# Mutating an antibody against a molybdopterin synthase subunit

The target is the molybdopterin synthase sulfur carrier subunit from Bacillales: MNKILFFAHLRDEVGEESVQLEVAGKTVAEVKAIVAEQYKVAKLDTAMTAINEEFAPNEEVIQDGDVIALIPPVSGG

The starting binder is an antibody Fv: VH: EVQLVESGGGLVQPGGSLRLSCAASEISLSDATLRWVRQAPGKGLEWVSDIAGESFAIYADSVKGRFSISRDNSKNTMYLQMSDLRAEDTAVYYCARELRKRGELSSVWGQGTTVTVSS VL: DIQMTQSPASLSASVGDRVTISCQASQDIDKFVNWYQHKPGRAPKLLIFDASKLQTGVPSRFSGSGSGTHFTLTISSLQPEDIATYYCLQYNSVFQTFGGGTKVEIK

The two are predicted to dock like this:
């Protein structure tokens, strides 16, 4: 079981501060796809991801108990 | 009644440190995004920091590296540790609790605590 | 950094008047704007979230609209208790920014 935190407008699009999903063994990319589909969130593929407060690439594999943060990209000002 | 109450403000010299507290009553801080916002004299509101989850913190550039936000859910309290304080940090500091659930947004704010940085 | 330019900086109106406050974003921020009311000596209060959604417990005379770069807060019939400064806040970015505020007074 993994807690997924949402930041900025992603909280609004999901409708929750956080969710819990069974995603251990999946990559960051797969988690983004699952969340985008389940909560109807657009453009989640460009979100930055932190695992346990350290930024992680799309290829990183989720372990049980990991806390995942999805963060809108900071560029675009 | 549901309340957030800030404390720990005061007069401090430049370069000094101060710890603000934000205590909640009749509402839980657990699972909510917690926020500090400040208002300098004669100015508008300025976002300072958010904390999500247990310890995931984001800071405004103006305070990054000098301020540290934290929470203690067992005491239903949030903190802002401020160090290397500067004159431009003089403001009323507000804490806020925001929770997005089932599409709704709950937003509760405190009445503020004043920090004055002066030599 | 996303700038929010709020106008007017201040206004005076009579009880019962329609009041409109606008906020302009420096880039497209979709609908990711909140509106807050702040009275001196009081806690700020959320009025509108997601540009147009009225917060529970907020009088229906308050409404919000807009998307992209231009947003408005409207008070359909100004009441004495609406004397306050009003702020927009963008949350398109984790680095959130408030508008400069609009001070509303009664004539």
């Amino acid at each position: 079981m993994n807690k997924i935190l949402f930041f900025a407008h992603l909280r609004d699009e999901v409708g929750e501060e956080s969710v819990q999903l069974e995603v251990a063994g999946k990559t960051v990319a797969e988690v983004k796809a699952i969340v985008a589909e389940q909560y109807k969130v657009a453009k989640l593929d460009t979100a930055m991801t932190a695992i346990n407060e350290e930024f992680a690439p799309n290829e990183e594999v989720i372990q049980d108990g990991d806390v995942i943060a999805l963060i809108p990209p900071v560029s675009g000002g | 009644e549901v309340q957030l109450v800030e404390s720990g403000g005061g007069l401090v010299q430049p370069g000094g440190s101060l710890r603000l507290s934000c205590a909640a009553s009749e509402i839980s801080l657990s699972d909510a995004t917690l926020r500090w916002v400040r208002q300098a004299p004669g100015k508008g509101l300025e976002w300072v920091s958010d904390i999500a989850g247990e310890s995931f913190a984001i800071y405004a550039d103006s305070v990054k590296g000098r301020f540290s936000i934290s929470r203690d859910n067992s005491k239903n309290t949030m903190y802002l540790q401020m160090s290397d304080l500067r004159a431009e940090d003089t403001a009323v500091y507000y804490c806020a609790r925001e929770l997005r659930k089932r599409g709704e947004l709950s937003s509760v704010w405190g009445q503020g605590t004043t920090v004055t940085v002066s030599s | 950094d996303i700038q929010m330019t709020q106008s007017p900086a201040s206004l005076s109106a009579s009880v019962g008047d329609r009041v409109t406050i606008s906020c302009q974003a420096s880039q497209d921020i979709d609908k990711f704007v909140n509106w807050y009311q702040h009275k001196p000596g009081r806690a700020p209060k959320l009025l509108i979230f997601d540009a147009s959604k009225l917060q529970t417990g907020v009088p229906s005379r308050f409404s919000g609209s807009g998307s992209g770069t231009h947003f408005t807060l409207t008070i359909s019939s100004l009441q004495p208790e609406d004397i306050a400064t009003y702020y927009c806040l963008q949350y398109n970015s984790v680095f959130q920014t408030f508008g400069g505020g609009t001070k509303v007074e009664i004539k």

HC and LC mark the antibody's heavy and light chains, and each chain is numbered sequentially rather than by an antibody scheme. The site on the target spans strand residues Phe7, Ala50, Ala69 and Ile71, a helix carrying His9, Arg11, Asp12 and Glu13, and loops that include Gly15 to Glu17, Glu53 and the C-terminal tail.

All structures and outcomes here are computed predictions, with no experimental check. Each mutant is built on and compared with the best design so far, which we call the baseline.

1. The first mutant is LC Tyr91→Asn/Asn92→Tyr/Ser93→Asp, in CDR-L3. Tyr91 rests against target His9 and shares a backbone hydrogen bond with it, while Asn92 and Ser93 only graze the target. Given these mutations, the model expects improved binding, and the mutant becomes the baseline. Asn91 keeps the backbone bond, touches target Ala8 and hydrogen-bonds to target Asp12, while Tyr92 takes over the packing against His9. Adding a polar partner for Asp12 while keeping a ring beside His9 plausibly helps, though no single mutation can be credited.

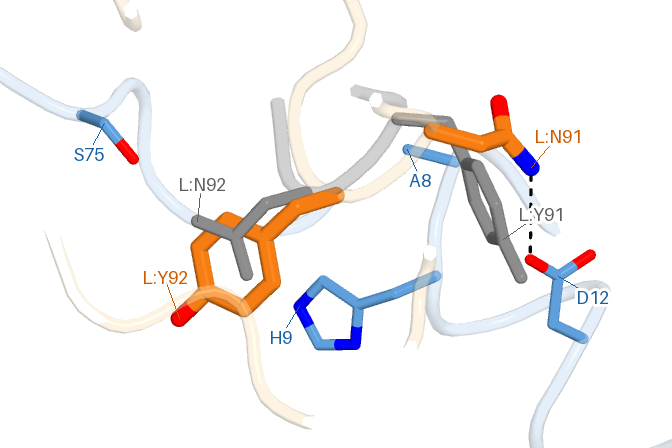
LC Tyr91→Asn and Asn92→Tyr near target Ala8, His9, Asp12 and Ser75, with old side chains in gray, new ones in orange and target residues in blue. Each close-up shows one of several predicted models, with close polar atoms joined by dashes; the description keeps to bonds found in a majority of the models.

2. HC Ile58→Leu changes a CDR-H2 residue that leans on target Phe7. Following this mutation, the antibody is predicted to bind about as tightly as the baseline, which stays. Leucine makes the same contact, so either aliphatic shape seems to serve.

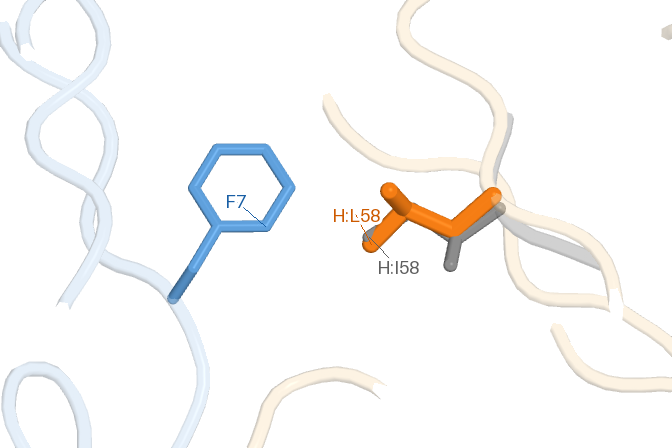
HC Ile58→Leu beside target Phe7.

3. HC Phe56→Leu replaces a CDR-H2 ring that lies against target Phe7, Ala50, Glu53, Ala69 and Ile71. Judged against the baseline, this mutant's predicted hold is looser, and it is set aside. Leucine still reaches Phe7 and Glu53 but loses both alanines and Ile71. It probably covers too little of this largely nonpolar patch.

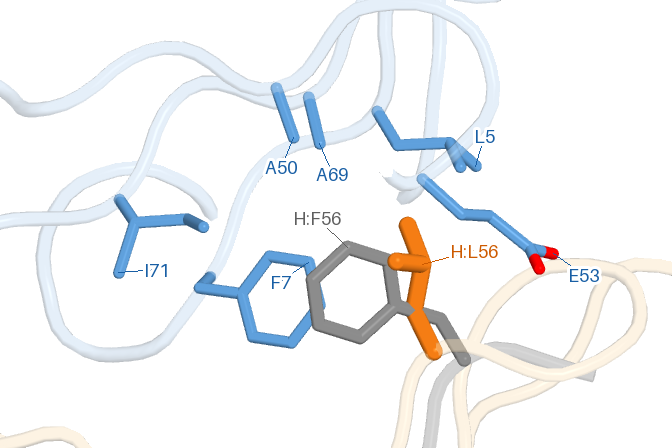
HC Phe56→Leu with target Leu5, Phe7, Ala50, Glu53, Ala69 and Ile71.

4. HC Arg102→Gly alters a CDR-H3 residue whose backbone hydrogen-bonds with target Gly15 and Glu16. Predicted affinity improves, making this the new baseline. Glycine keeps the same bonds, so the contacts do not explain the gain. Its flexibility may let the loop hold this shape with less strain.

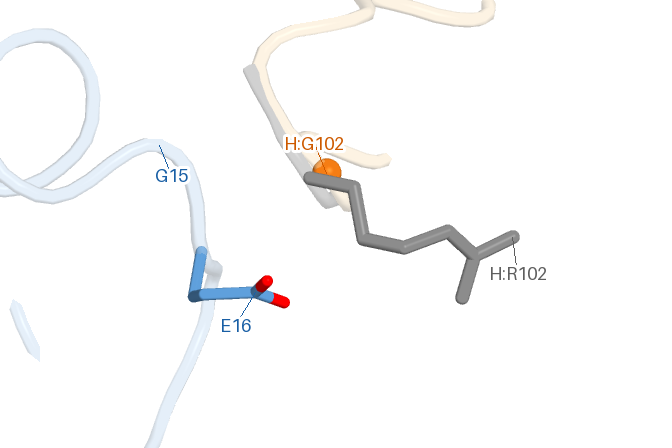
HC Arg102→Gly next to target Gly15 and Glu16.

5. HC Arg100→Tyr swaps a CDR-H3 residue that forms a salt bridge with target Asp12, touches Arg11, Gly15 and Glu16, and bonds to Glu17 through its backbone. In the model, the mutation leaves binding about the same, so Arg100 stays. Tyrosine keeps the packing and backbone bonds and trades the salt bridge for a hydrogen bond to Asp12. A large hydrogen-bond donor apparently suffices here, even without a charge.

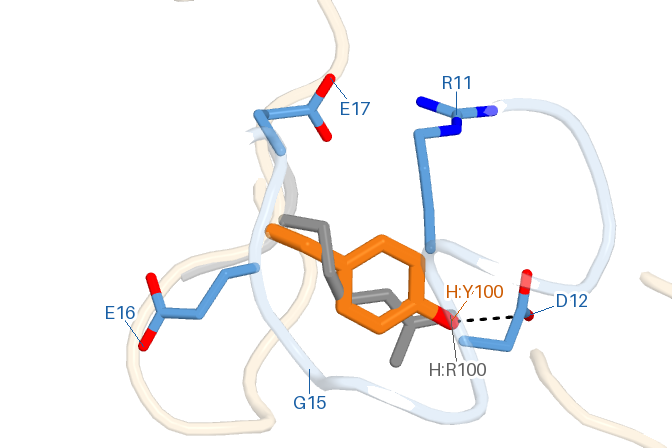
HC Arg100→Tyr among target Arg11, Asp12, Gly15, Glu16 and Glu17.

6. Next is HC Ser55→Glu/Phe56→Leu with LC Tyr92→Phe. Ser55 hydrogen-bonds to target Glu53, Phe56 covers the nonpolar patch, and Tyr92 meets target His9. The mutant comes out as a severely compromised binder in the prediction and is dropped. Phe92 keeps the His9 contact, but Leu56 again loses much of the patch, and Glu55 puts a negative charge beside Glu53. Leu56 alone cost less on an earlier baseline, so repulsion may add to the damage, though Glu55 is not tested by itself.

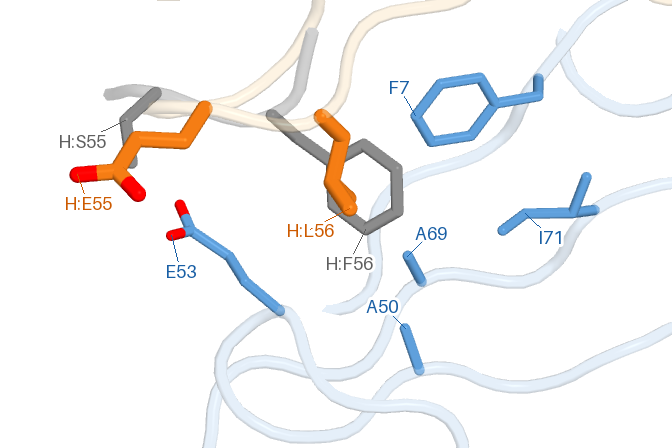
HC Phe56→Leu and Ser55→Glu with target Phe7, Ala50, Glu53, Ala69 and Ile71.

7. HC Phe56→Asn puts a small amide in place of the ring on the target's Phe7 patch. Given this mutation, the model expects diminished binding, and the baseline stands. Asparagine retains only the Phe7 contact. Like leucine, it seems unable to span the patch, and its polar end is a poor match for that surface.

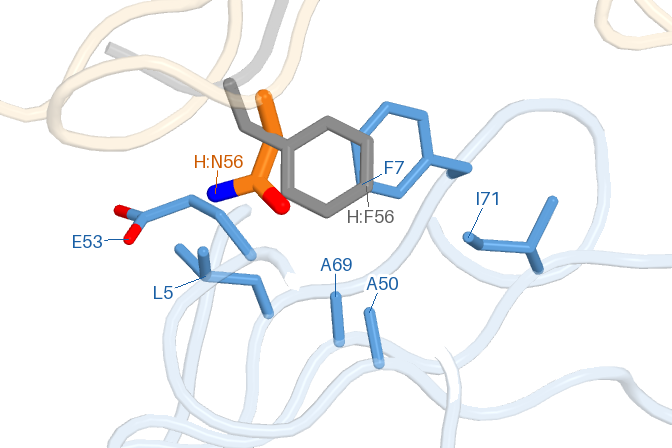
HC Phe56→Asn with target Leu5, Phe7, Ala50, Glu53, Ala69 and Ile71.

8. LC Phe32→Tyr adds a hydroxyl to the CDR-L1 ring that sits against target His9, Asp12 and Glu13. The antibody is predicted to bind about as tightly as before, so Phe32 remains. Tyrosine touches the same helix residues, suggesting that the ring makes the contact and the hydroxyl adds little.

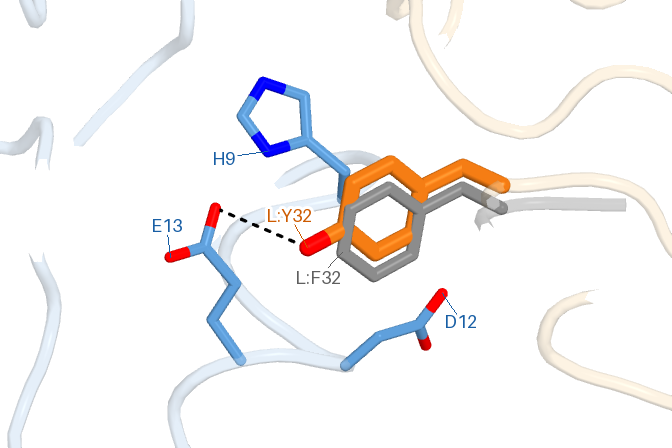
LC Phe32→Tyr beside target His9, Asp12 and Glu13.

9. HC Ser28→Thr changes a CDR-H1 residue with no lasting contact to the target. Judged against the baseline, the modelled hold is neither firmer nor looser, and the mutation is not kept. Threonine does not engage the target either. Nearby, HC Asp31 loses its salt bridge to target Lys3, which hints that this pairing matters little.

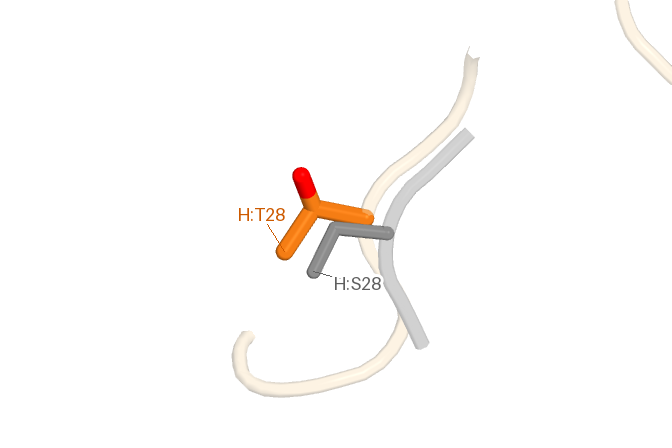
HC Ser28→Thr, with no target residue close enough to be drawn.

10. This mutant combines HC Thr33→Phe/Gly103→Ser with LC Phe32→Pro. Thr33 hydrogen-bonds to target Arg11 and Glu17, Gly103 shares a backbone bond with target Gly15, and Phe32 lies along the target helix. Predicted affinity is reduced, and the baseline is unchanged. Phe33 gains contact with target Phe7 but gives up threonine's side-chain hydrogen bonds, Ser103 lets go of Gly15, and Pro32 reaches only His9. HC Arg100 also loses its salt bridge to target Asp12, while HC Arg97 gains one to Glu17. The losses appear to outweigh the gains, but the blame cannot be apportioned.

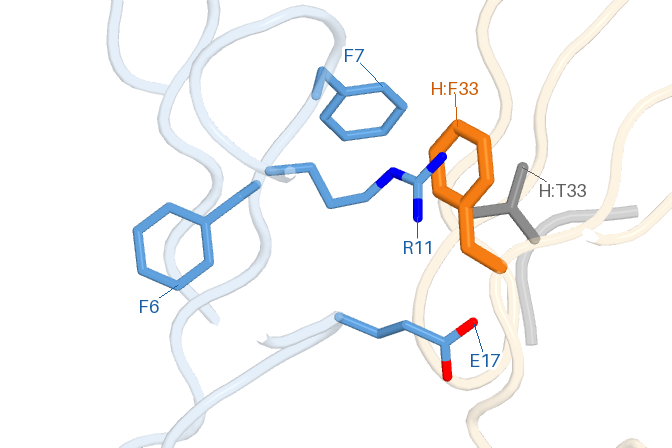
HC Thr33→Phe with target Phe6, Phe7, Arg11 and Glu17.

11. HC Gly103→Gln adds a side chain where CDR-H3 meets target Gly15, backbone to backbone. In the model, this reduces binding, so glycine stays. Gln103 makes no stable contact, and HC Arg100 and Gly102 lose backbone bonds with target Glu17 and Glu16, respectively. Serine also lost the Gly15 bond, so this close approach probably needs glycine's small size or backbone freedom.

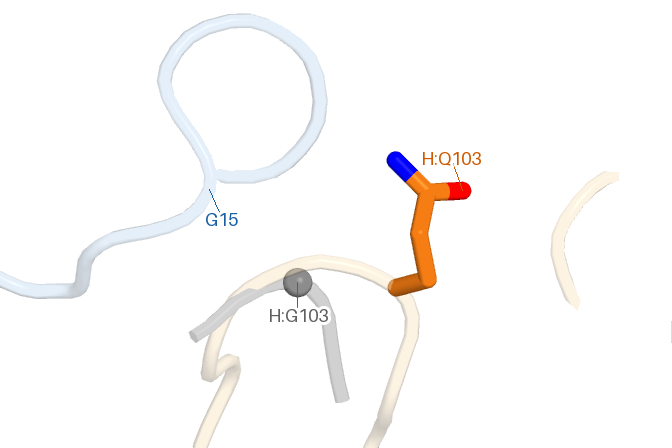
HC Gly103→Gln near target Gly15.

12. HC Phe56→Arg exchanges the ring over target Phe7, Ala50, Ala69 and Ile71 for a long, charged side chain. The mutant is predicted to be a much poorer binder and is discarded. Arginine touches target Phe7 and Phe55 but leaves the rest of the patch, and neighboring HC Ile58 loses Phe7. Every replacement so far uncovers the same nonpolar residues, and bringing a charge to that surface likely costs more still.

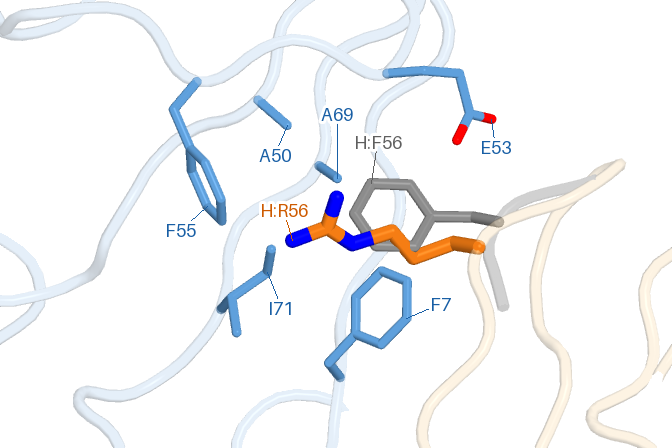
HC Phe56→Arg with target Phe7, Ala50, Glu53, Phe55, Ala69 and Ile71.

13. Here the mutations are HC Lys101→Asn/Gly102→Val and LC Phe95→Ser. Lys101 only brushes target Gly15 and Glu16, Gly102 bonds to both through its backbone, and Phe95 rests on target Val74. The model expects greatly diminished binding, and none of them is kept. Asn101 stays peripheral, Val102 loses the Glu16 bond, and HC Gly103 loses its bond to Gly15. Ser95 no longer holds Val74. A stiffer loop and the missing aromatic contact could both contribute.

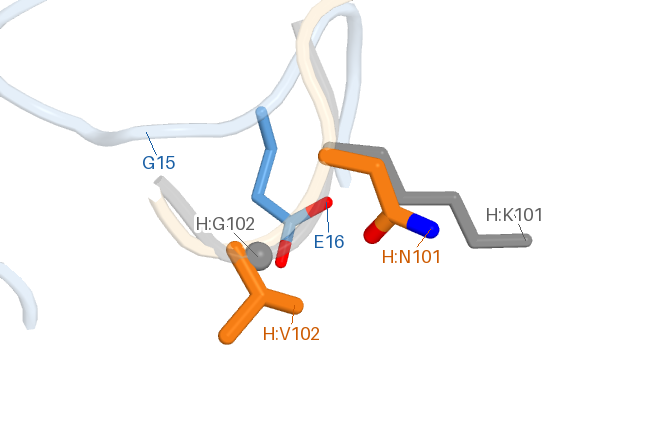
HC Gly102→Val and Lys101→Asn near target Gly15 and Glu16.

14. LC Asp50→Gln changes a CDR-L2 residue whose carboxylate sits close to that of target Asp12. Following this mutation, the antibody is predicted to bind more tightly, and it becomes the baseline. Neutral Gln50 settles against Asp12, and relief of charge repulsion is the likely reason for the gain. Contacts also shift around target Glu17, which gains a salt bridge with HC Arg100 and loses its contact with HC Leu99.

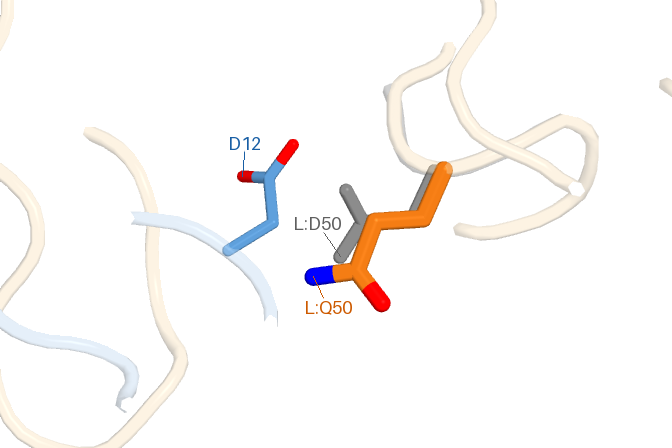
LC Asp50→Gln beside target Asp12.

15. This mutant pairs HC Gly53→Lys/Glu98→Val with LC Val94→Pro. Gly53 skims target Leu5, Glu98 lightly contacts target Arg11 and Glu17, and Val94 sits against target Phe7. Judged against the baseline, the predicted hold is far looser, and the mutant is dropped. The model cannot place this antibody on the target with confidence, so there are no reliable contacts to explain the result or single out a mutation.

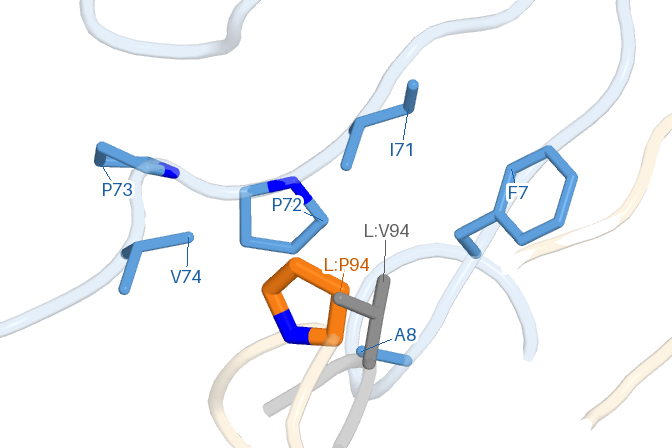
LC Val94→Pro with target Phe7, Ala8, Ile71, Pro72, Pro73 and Val74.

The best design overall is mutant 14, carrying LC Tyr91→Asn/Asn92→Tyr/Ser93→Asp/Asp50→Gln and HC Arg102→Gly. It is predicted to bind far better than the starting antibody, and its interface is modelled with confidence.

Its sequence is: VH: EVQLVESGGGLVQPGGSLRLSCAASEISLSDATLRWVRQAPGKGLEWVSDIAGESFAIYADSVKGRFSISRDNSKNTMYLQMSDLRAEDTAVYYCARELRKGGELSSVWGQGTTVTVSS VL: DIQMTQSPASLSASVGDRVTISCQASQDIDKFVNWYQHKPGRAPKLLIFQASKLQTGVPSRFSGSGSGTHFTLTISSLQPEDIATYYCLQNYDVFQTFGGGTKVEIK

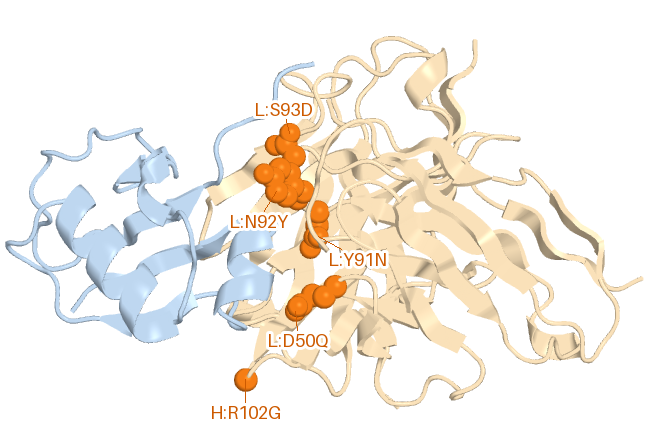
The final complex, with the target in pale blue, the antibody in pale orange and the side chains that differ from the start as orange spheres.

So what does this target want? On the nonpolar patch of target Phe7, Ala50, Ala69 and Ile71, the predictions favor phenylalanine at HC 56 over leucine, asparagine or arginine, with isoleucine or leucine beside it at HC 58. Along the target loop from Gly15 to Glu17, they favor close backbone pairing, with glycines at HC 102 and 103.

Around target Asp12, they favor a large hydrogen-bond donor at HC 100, either arginine or tyrosine, and neutral glutamine at LC 50. LC Asn91 and Tyr92, favored as part of a group, meet target Asp12 and His9, and either phenylalanine or tyrosine suits the helix at LC 32. HC Thr33, HC Ser55, LC Val94 and LC Phe95 also make contacts in the best design, though none was mutated alone.

The predictions argue against shrinking or charging HC 56, adding a side chain at HC 103, and placing an acidic residue next to target Asp12 or, less certainly, Glu53.